Designing a nanobody against a bacterial response regulator

The target is a bacterial response regulator, or possibly one domain of it: MNSINLLIVDDEKRFLSTAKRLLDKRGMDTTICSNGPDALKILEECSIDVVLLDIKMPGGIDGMELLRRIRQERPDIEVILLTGHVSVESAVEGLKLGAFDYLLKPLTISEIQAKVEEAFARKQTKKEVARREEVDEGTDRPLTAGTRSTG

The starting nanobody, numbered sequentially along its chain: QVQLQESGGGLVQAGGSLRLSCAAAGRTSSIKAMGWFRQAPGKEREFVGTMDWKTGNTYYADSVKGRFIISRDNAKNTVYLQMNSLKPEDTAVYYCAASELGYYDEEFYIYWGQGTQVTVSS

Predicted complex (target, then binder):
Amino acid sequence: MNSINLLIVDDEKRFLSTAKRLLDKRGMDTTICSNGPDALKILEECSIDVVLLDIKMPGGIDGMELLRRIRQERPDIEVILLTGHVSVESAVEGLKLGAFDYLLKPLTISEIQAKVEEAFARKQTKKEVARREEVDEGTDRPLTAGTRSTG
Amino acid sequence: QVQLQESGGGLVQAGGSLRLSCAAAGRTSSIKAMGWFRQAPGKEREFVGTMDWKTGNTYYADSVKGRFIISRDNAKNTVYLQMNSLKPEDTAVYYCAASELGYYDEEFYIYWGQGTQVTVSS
């Protein structure tokens, strides 16, 4: 199984350092940052499959604005919103902007891992559909790769 | 900042009940979760259950679900663990723990009590 390239964006550095350690032990390739500008730079410079994004970050670009930017510039990246109870309305708005889903605190690293794996599976399904559409319009046949029966 | 003190441990026969208390003192306004872990001799510490401090919602390990109940008093500085239908495998040192973060994994709990022994005889 290939490692998932995960970016976590959250202003709580204690969460970031611990979450990276725990998720990397579970087979992820986790990159962390504490603000929107650094997140955008990482997305330009690194291969990222999934973003876990805290909706509320003080002092600048909040998670909703970062989500909007990612969906505009990199629609191939799936975004999962992480929220507390007082931010559920913002999370619902984020789904309308194209976030894959949201996770409500409190939760475990296993729950984060499961949601990240779901988002990655959808990314891979979208990639496979897009490849099939190119073959239907193009002259080349796709390679006879194994068929995945689950998402 | 936050000091936690467990009480209420002891010896009880299988099938019995026991209630643990955990009092929090200090800068308790930063707490987002308070919960319980336990460690049996020769084993790693394991999650028992926790309460989200804002909502009061509770979450439990499968091994205790339906038998253990976490509650708090009106002062909101004390959390309780009501342990019912106790089994010998529940024998452990029980720790109260608190987190300033909204995550259940042990690694996110930064305040810990000294522990209280619960022994369940067969």

All structures and changes in binding described here are computational predictions, and none has been confirmed by measurement.

Trial 1. Would Y104T + I110E, both in the binder's CDR3, count as an affinity-maturing change? Result: No, predicted affinity erodes sharply. Binder Y104 lies along target P106, L107 and T108, and the shorter threonine keeps only the backbone hydrogen bond to L107. Binder I110 just grazes target R14, whereas glutamate forms a salt bridge with it. Binder Y103 also loses target L82. The lost packing may outweigh the new charge pair, but either replacement could be responsible.

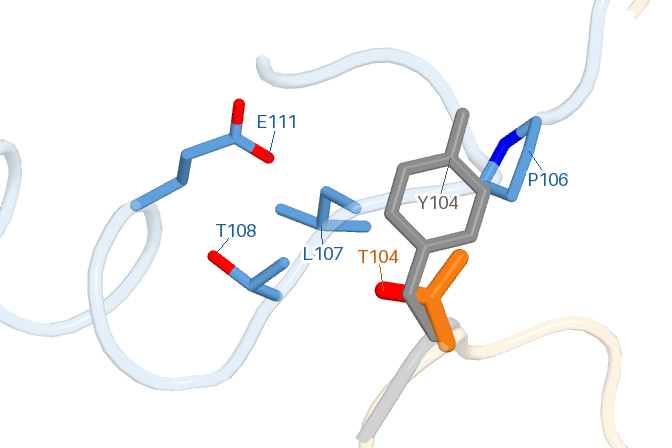
Y104T near target P106, L107, T108 and E111, with the old side chain in gray, the new one in orange and target residues in blue. These views use one predicted model apiece and draw its polar contacts as dashes; only those that persist from model to model count as bonds in the text.

Trial 2. Is I110D, in CDR3, favourable or unfavourable for binding? Result: Strongly unfavourable, according to the prediction. The aspartate turns a slight touch on target R14 into a salt bridge, but binder E100 loses its own bridge to R14 and binder L101 leaves target F15. A second acid may simply compete for the arginine and disturb the loop.

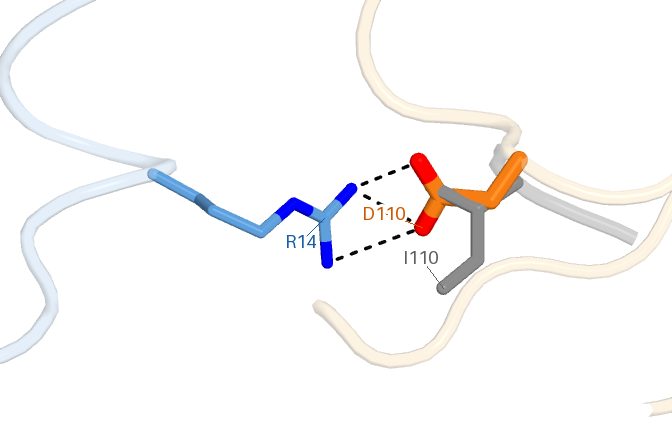
I110D beside target R14.

Trial 3. How does Y103L + D105S, in CDR3, change binding to the target? Result: It is predicted to erode binding severely. In the parent sequence, Y103 nestles against target F15, L82, K105 and L107, while D105 touches target T108 and I109 and hydrogen-bonds to the I109 backbone. The variant has no reliable placement on the target. Shrinking both side chains plausibly weakens the loop's hold, though their shares cannot be separated here.

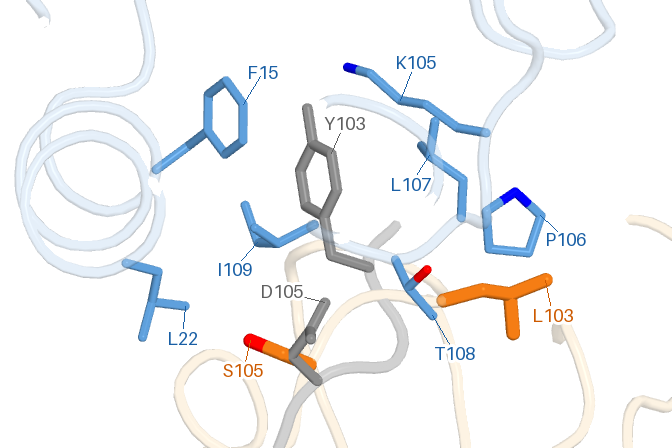
Y103L + D105S laid onto the parent's pose, near target F15, K105, L107, T108 and I109.

Trial 4. Does T55Q + D105W tend to improve or spoil binding? Result: It is expected to spoil it badly. Binder T55, in CDR2, has no consistent contact in the parent sequence. Tryptophan at 105 lacks the carboxylate suited to the backbone of target I109 and needs far more room. That makes it the likelier culprit, but the variant's position is too uncertain to show why it fares poorly.

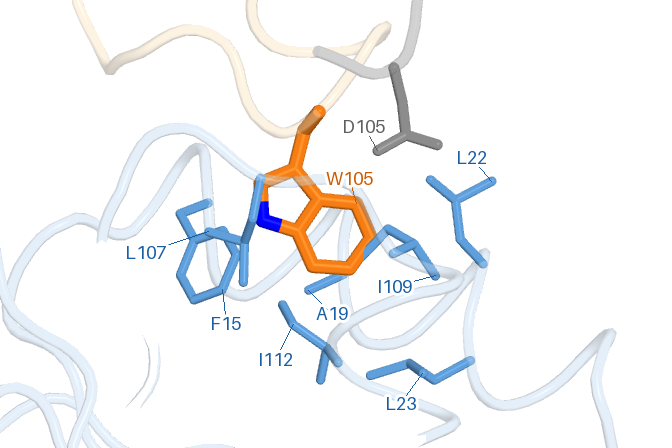
D105W laid onto the parent's pose, among target F15, L22, L107, I109 and I112.

Trial 5. What effect does E107T, in CDR3, have on how well the binder recognises the target? Result: Predicted recognition suffers greatly. Binder E107 rests against L22 on a target helix, and with threonine no dependable binding arrangement emerges. Glutamate's reach, or its charge near target R21, may matter, but its modest contact does not explain so large a loss.

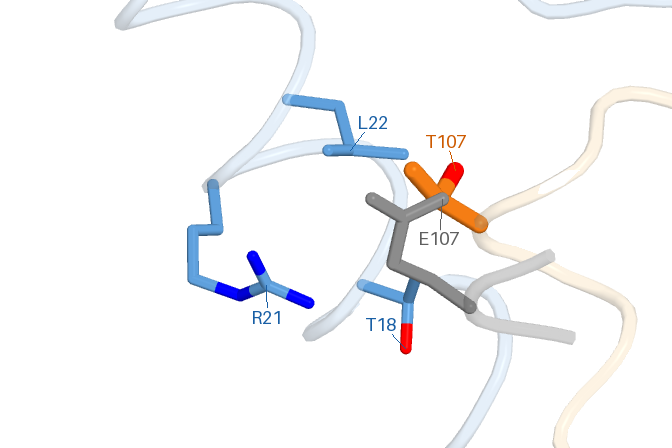
E107T near target T18, R21 and L22.

Trial 6. Would K54V + G102Q count as an affinity-maturing change? Result: Yes, it is predicted to mature affinity, and both replacements enter the parent sequence. In CDR2, K54 only brushes target V86, and valine makes no lasting contact. In CDR3, glutamine keeps G102's backbone hydrogen bond to target L107 and adds contact with target P106. Covering that proline is a plausible source of the gain, although removing the lysine may also help.

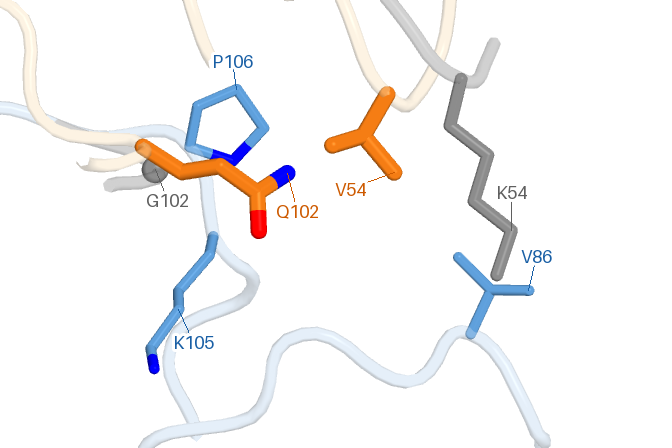
G102Q and K54V with target V86, K105 and P106.

Trial 7. Is Y103L on its own favourable or unfavourable for binding? Result: The prediction is strongly unfavourable. Leucine still touches target F15 and L107 but loses the tyrosine's contact with target K105. Being hydrophobic is apparently not enough here. The longer, flat ring probably fills the space between these residues better.

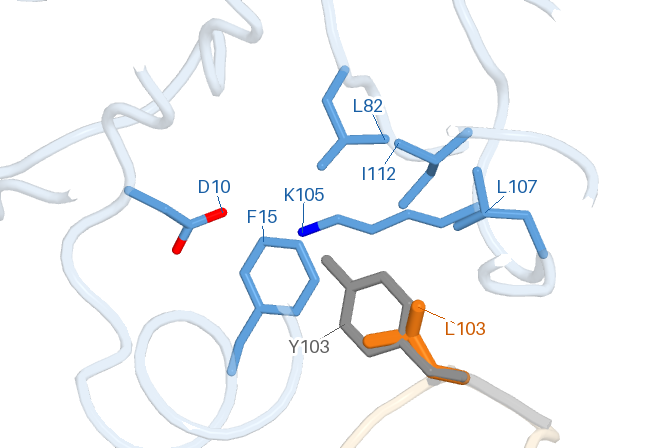
Y103L among target D10, F15, L82, K105 and L107.

Trial 8. How does Y59V + F108W change binding? Result: It greatly erodes modelled binding. Binder Y59, in CDR2, leans on target P106, and binder F108, in CDR3, sits in a largely hydrophobic patch of target F15, T18, L22 and I109. The variant cannot be positioned with confidence. Valine may fall short of the proline, tryptophan may overfill the patch, or both.

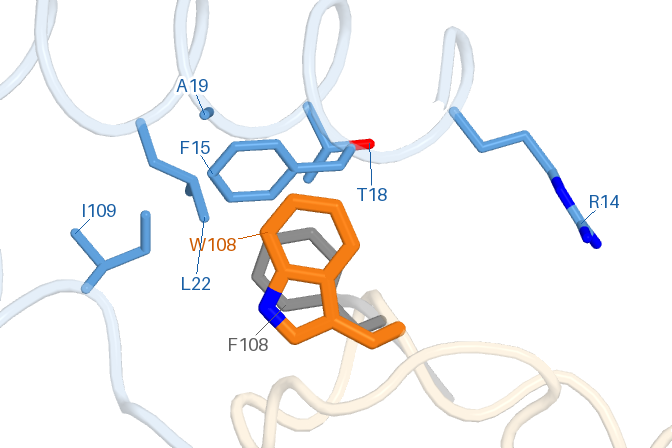
F108W near target F15, T18, L22 and I109.

Trial 9. Does Y103L + D105A tend to improve or spoil binding? Result: It is predicted to spoil it severely, leaving no trustworthy model of the complex. The ring that meets target F15, K105 and L107 is gone, and alanine has no side-chain group to hydrogen-bond with target I109. Since Y103L is already damaging alone, this shows only that D105A does not rescue it.

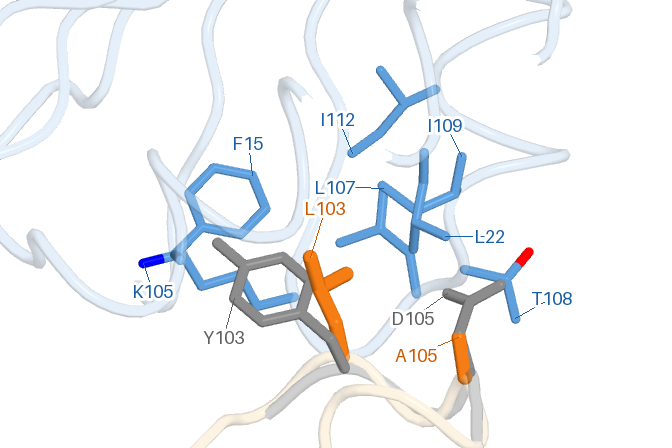
Y103L + D105A laid onto the parent's pose, near target F15, K105, L107, T108 and I109.

Trial 10. What does Y59R + Y103E do to recognition of the target? Result: Computed recognition suffers greatly, and where the binder sits becomes uncertain. Charged side chains replace the ring against target P106 and the ring against target F15, K105 and L107. Glutamate would bring a charge into mostly nonpolar surroundings near target D10, which is probably costly, though Y59R may contribute too.

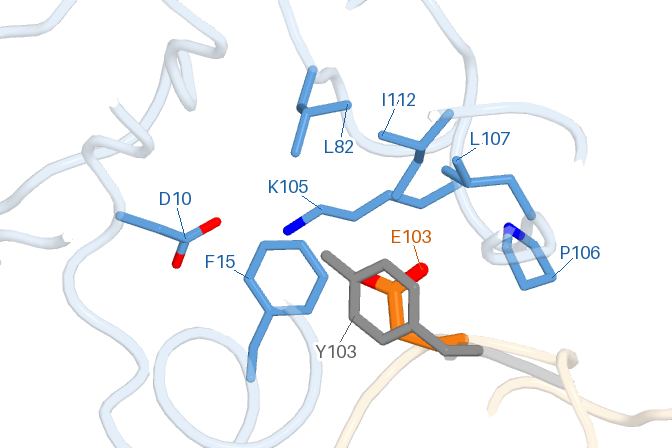
Y103E among target D10, F15, L82, K105 and L107.

Trial 11. Would D52V + L101I count as an affinity-maturing change? Result: No, predicted affinity falls steeply. Valine at 52, in CDR2, touches target P106 just as aspartate does. In CDR3, L101 spans target E12, R14 and F15, whereas isoleucine misses R14. Binder Q102 also loses its backbone hydrogen bond to target L107. Isoleucine branches closer to the backbone and may shift the loop, but D52V cannot be ruled out.

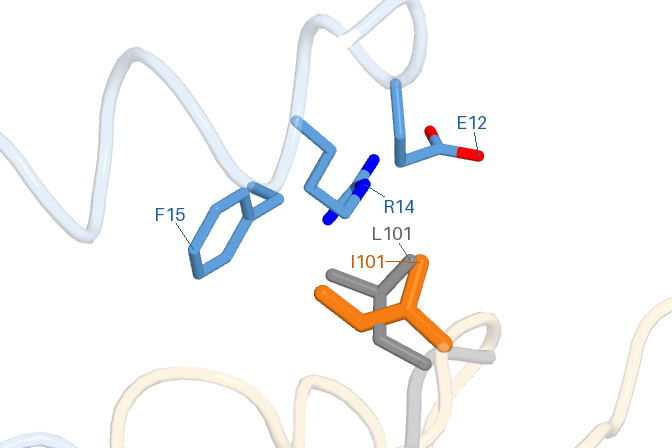
L101I beside target E12, R14 and F15.

Trial 12. Is Y104M, in CDR3, favourable or unfavourable for binding? Result: Favourable in the prediction, so it joins the parent sequence. By this stage the tyrosine contacts target P106 and T108 and meets L107 only through a backbone hydrogen bond. Methionine keeps all of this and also nestles against L107. A long, flexible side chain seems to follow this target loop better than a rigid ring or the short threonine of trial 1.

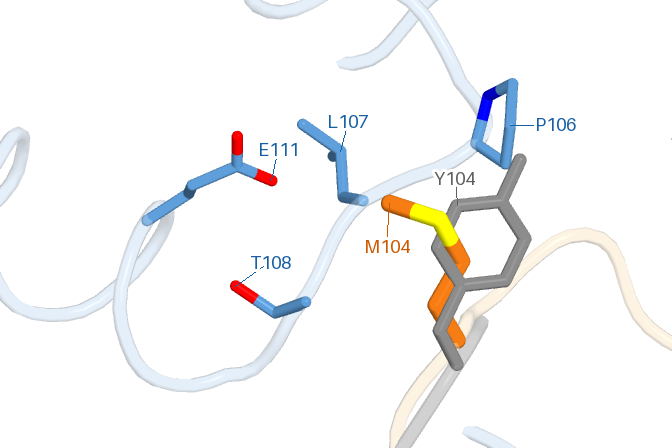
Y104M along target P106, L107, T108 and E111.

Trial 13. How does E100D + L101W, in CDR3, change binding? Result: It is expected to erode binding sharply. The shorter aspartate gives up the salt bridge with target R14 and merely skims target E12. Tryptophan stays against E12 and F15 and gains a hydrogen bond to E12, but it too loses R14. Releasing that arginine at both positions probably costs more than the new bond returns.

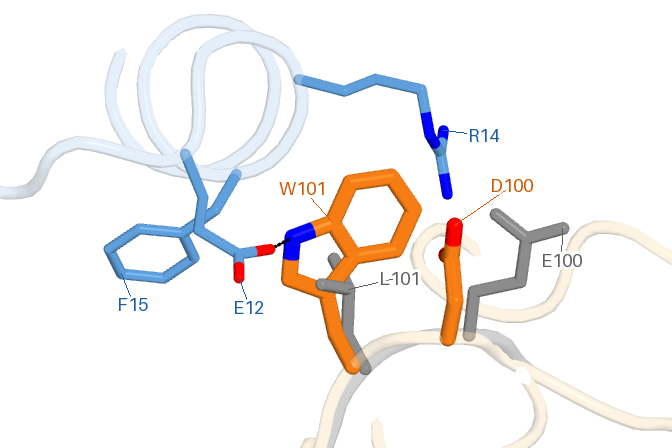
L101W and E100D with target E12, R14 and F15.

Trial 14. Does E107W, in CDR3, tend to improve or spoil binding? Result: It is predicted to spoil it badly. Tryptophan touches target L22 just as glutamate does, so the contacts do not explain the drop. With threonine also faring poorly, the negative charge or slender shape of glutamate may be what counts.

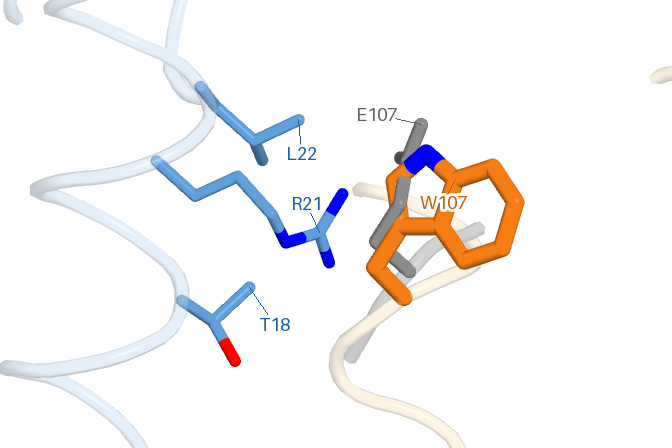
E107W near target T18, R21 and L22.

Trial 15. What effect does A33L + Q102D have on recognition? Result: Predicted recognition improves, and both replacements are carried into the parent sequence. A33, in CDR1, makes no regular contact, while leucine reaches target P106. Aspartate at 102 keeps the glutamine's contacts with target K105 and P106 and restores the backbone hydrogen bond to L107, which is missing from the parent's latest model. Nonpolar cover for the proline and an acid beside the lysine could both help, and neither is tested alone.

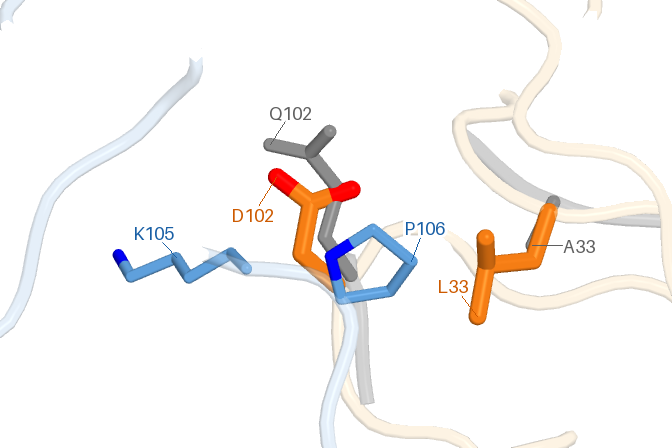
Q102D and A33L beside target K105 and P106.

Trial 16. Would F108G, in CDR3, count as an affinity-maturing change? Result: No, it greatly erodes predicted affinity. Glycine abandons the ring's contacts with target F15, T18, L22 and I109. Binder Y103 leaves target K105 and L107, touching T18 and hydrogen-bonding to the backbones of F15 and A19 instead, while binder T55 loses target H85. The tyrosine appears to move toward the vacancy, suggesting that F108 both fills the patch and holds the loop in place.

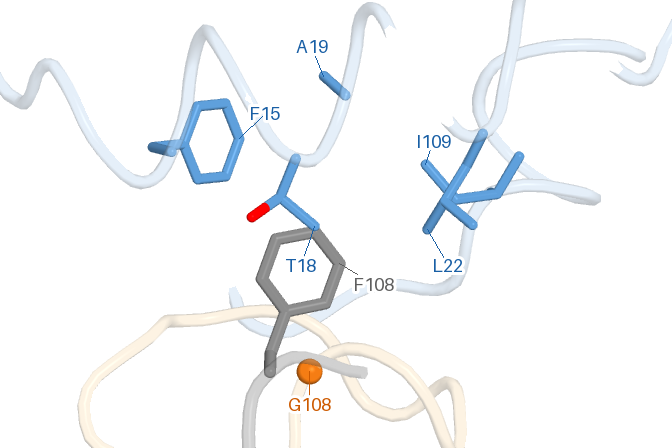
F108G near target F15, T18, A19, L22 and I109.

Trial 17. Is N57T + D105L favourable or unfavourable for binding? Result: Strongly unfavourable, as modelled. In CDR2, threonine drops N57's faint contact with target H85. Leucine at 105 keeps target T108 and I109 and adds L22, but loses the hydrogen bond to the I109 backbone. Binder F108 leaves L22 and I109, and binder L101 leaves target F15. Binder Y103 gains a hydrogen bond to target D10, and binder E107 gains target T18 and a salt bridge with R21, evidently without compensating. Leucine may be displacing F108, though N57T could share the blame.

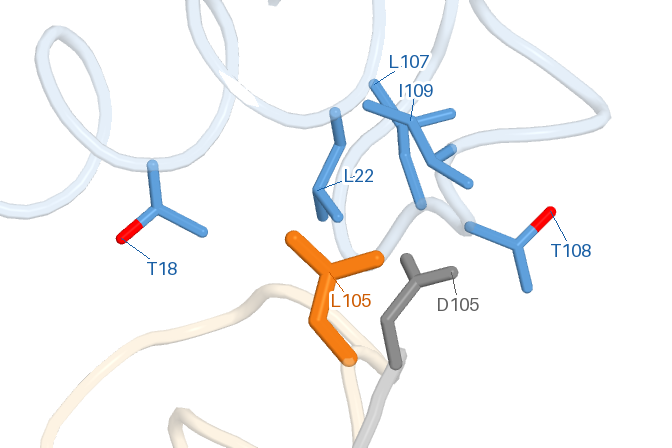
D105L among target T18, L22, L107, T108 and I109.

The best design carries A33L + K54V + G102D + Y104M relative to the start, and is predicted to bind far better, with a confidently modelled interface. Its sequence is: QVQLQESGGGLVQAGGSLRLSCAAAGRTSSIKLMGWFRQAPGKEREFVGTMDWVTGNTYYADSVKGRFIISRDNAKNTVYLQMNSLKPEDTAVYYCAASELDYMDEEFYIYWGQGTQVTVSS

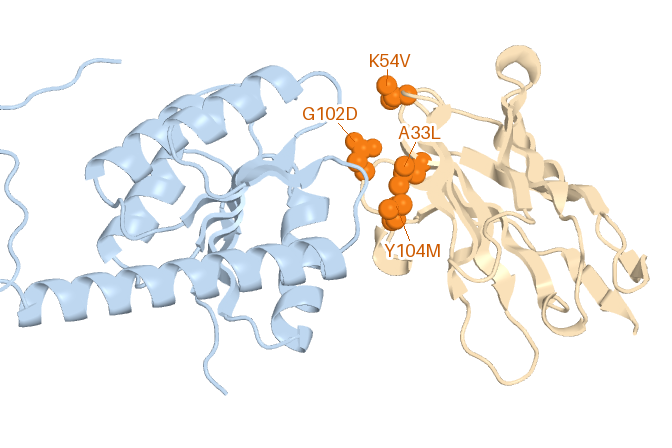
The final complex, with the target in pale blue, the binder in pale orange and side chains that differ from the start as orange spheres.

Against this target, the predictions favour a CDR3 that follows the loop from target K105 to T108, with backbone hydrogen bonds from binder positions 102 and 104 to target L107. Flexible methionine suits 104, and aspartate fits at 102 beside target K105. Every improvement adds contact with target P106 or L107, and the proline ends up surrounded by binder L33, D52, Y59, D102 and M104.

They also favour keeping the aromatic rings of binder Y103 and F108 against target F15 and its neighbours. Binder E100 and L101 hold target R14, D105 hydrogen-bonds to the backbone of target I109, and glutamate is preferred at 107 beside target L22. The evidence for E100, L101 and D105 is less direct, since they are only replaced alongside other residues.

The changes to avoid, by these predictions, are shrinking the side chains at binder positions 103 and 108, putting threonine or tryptophan at 107, and adding an acid at 110. New salt bridges and hydrogen bonds do not improve predicted binding in these trials when they come at the expense of established packing.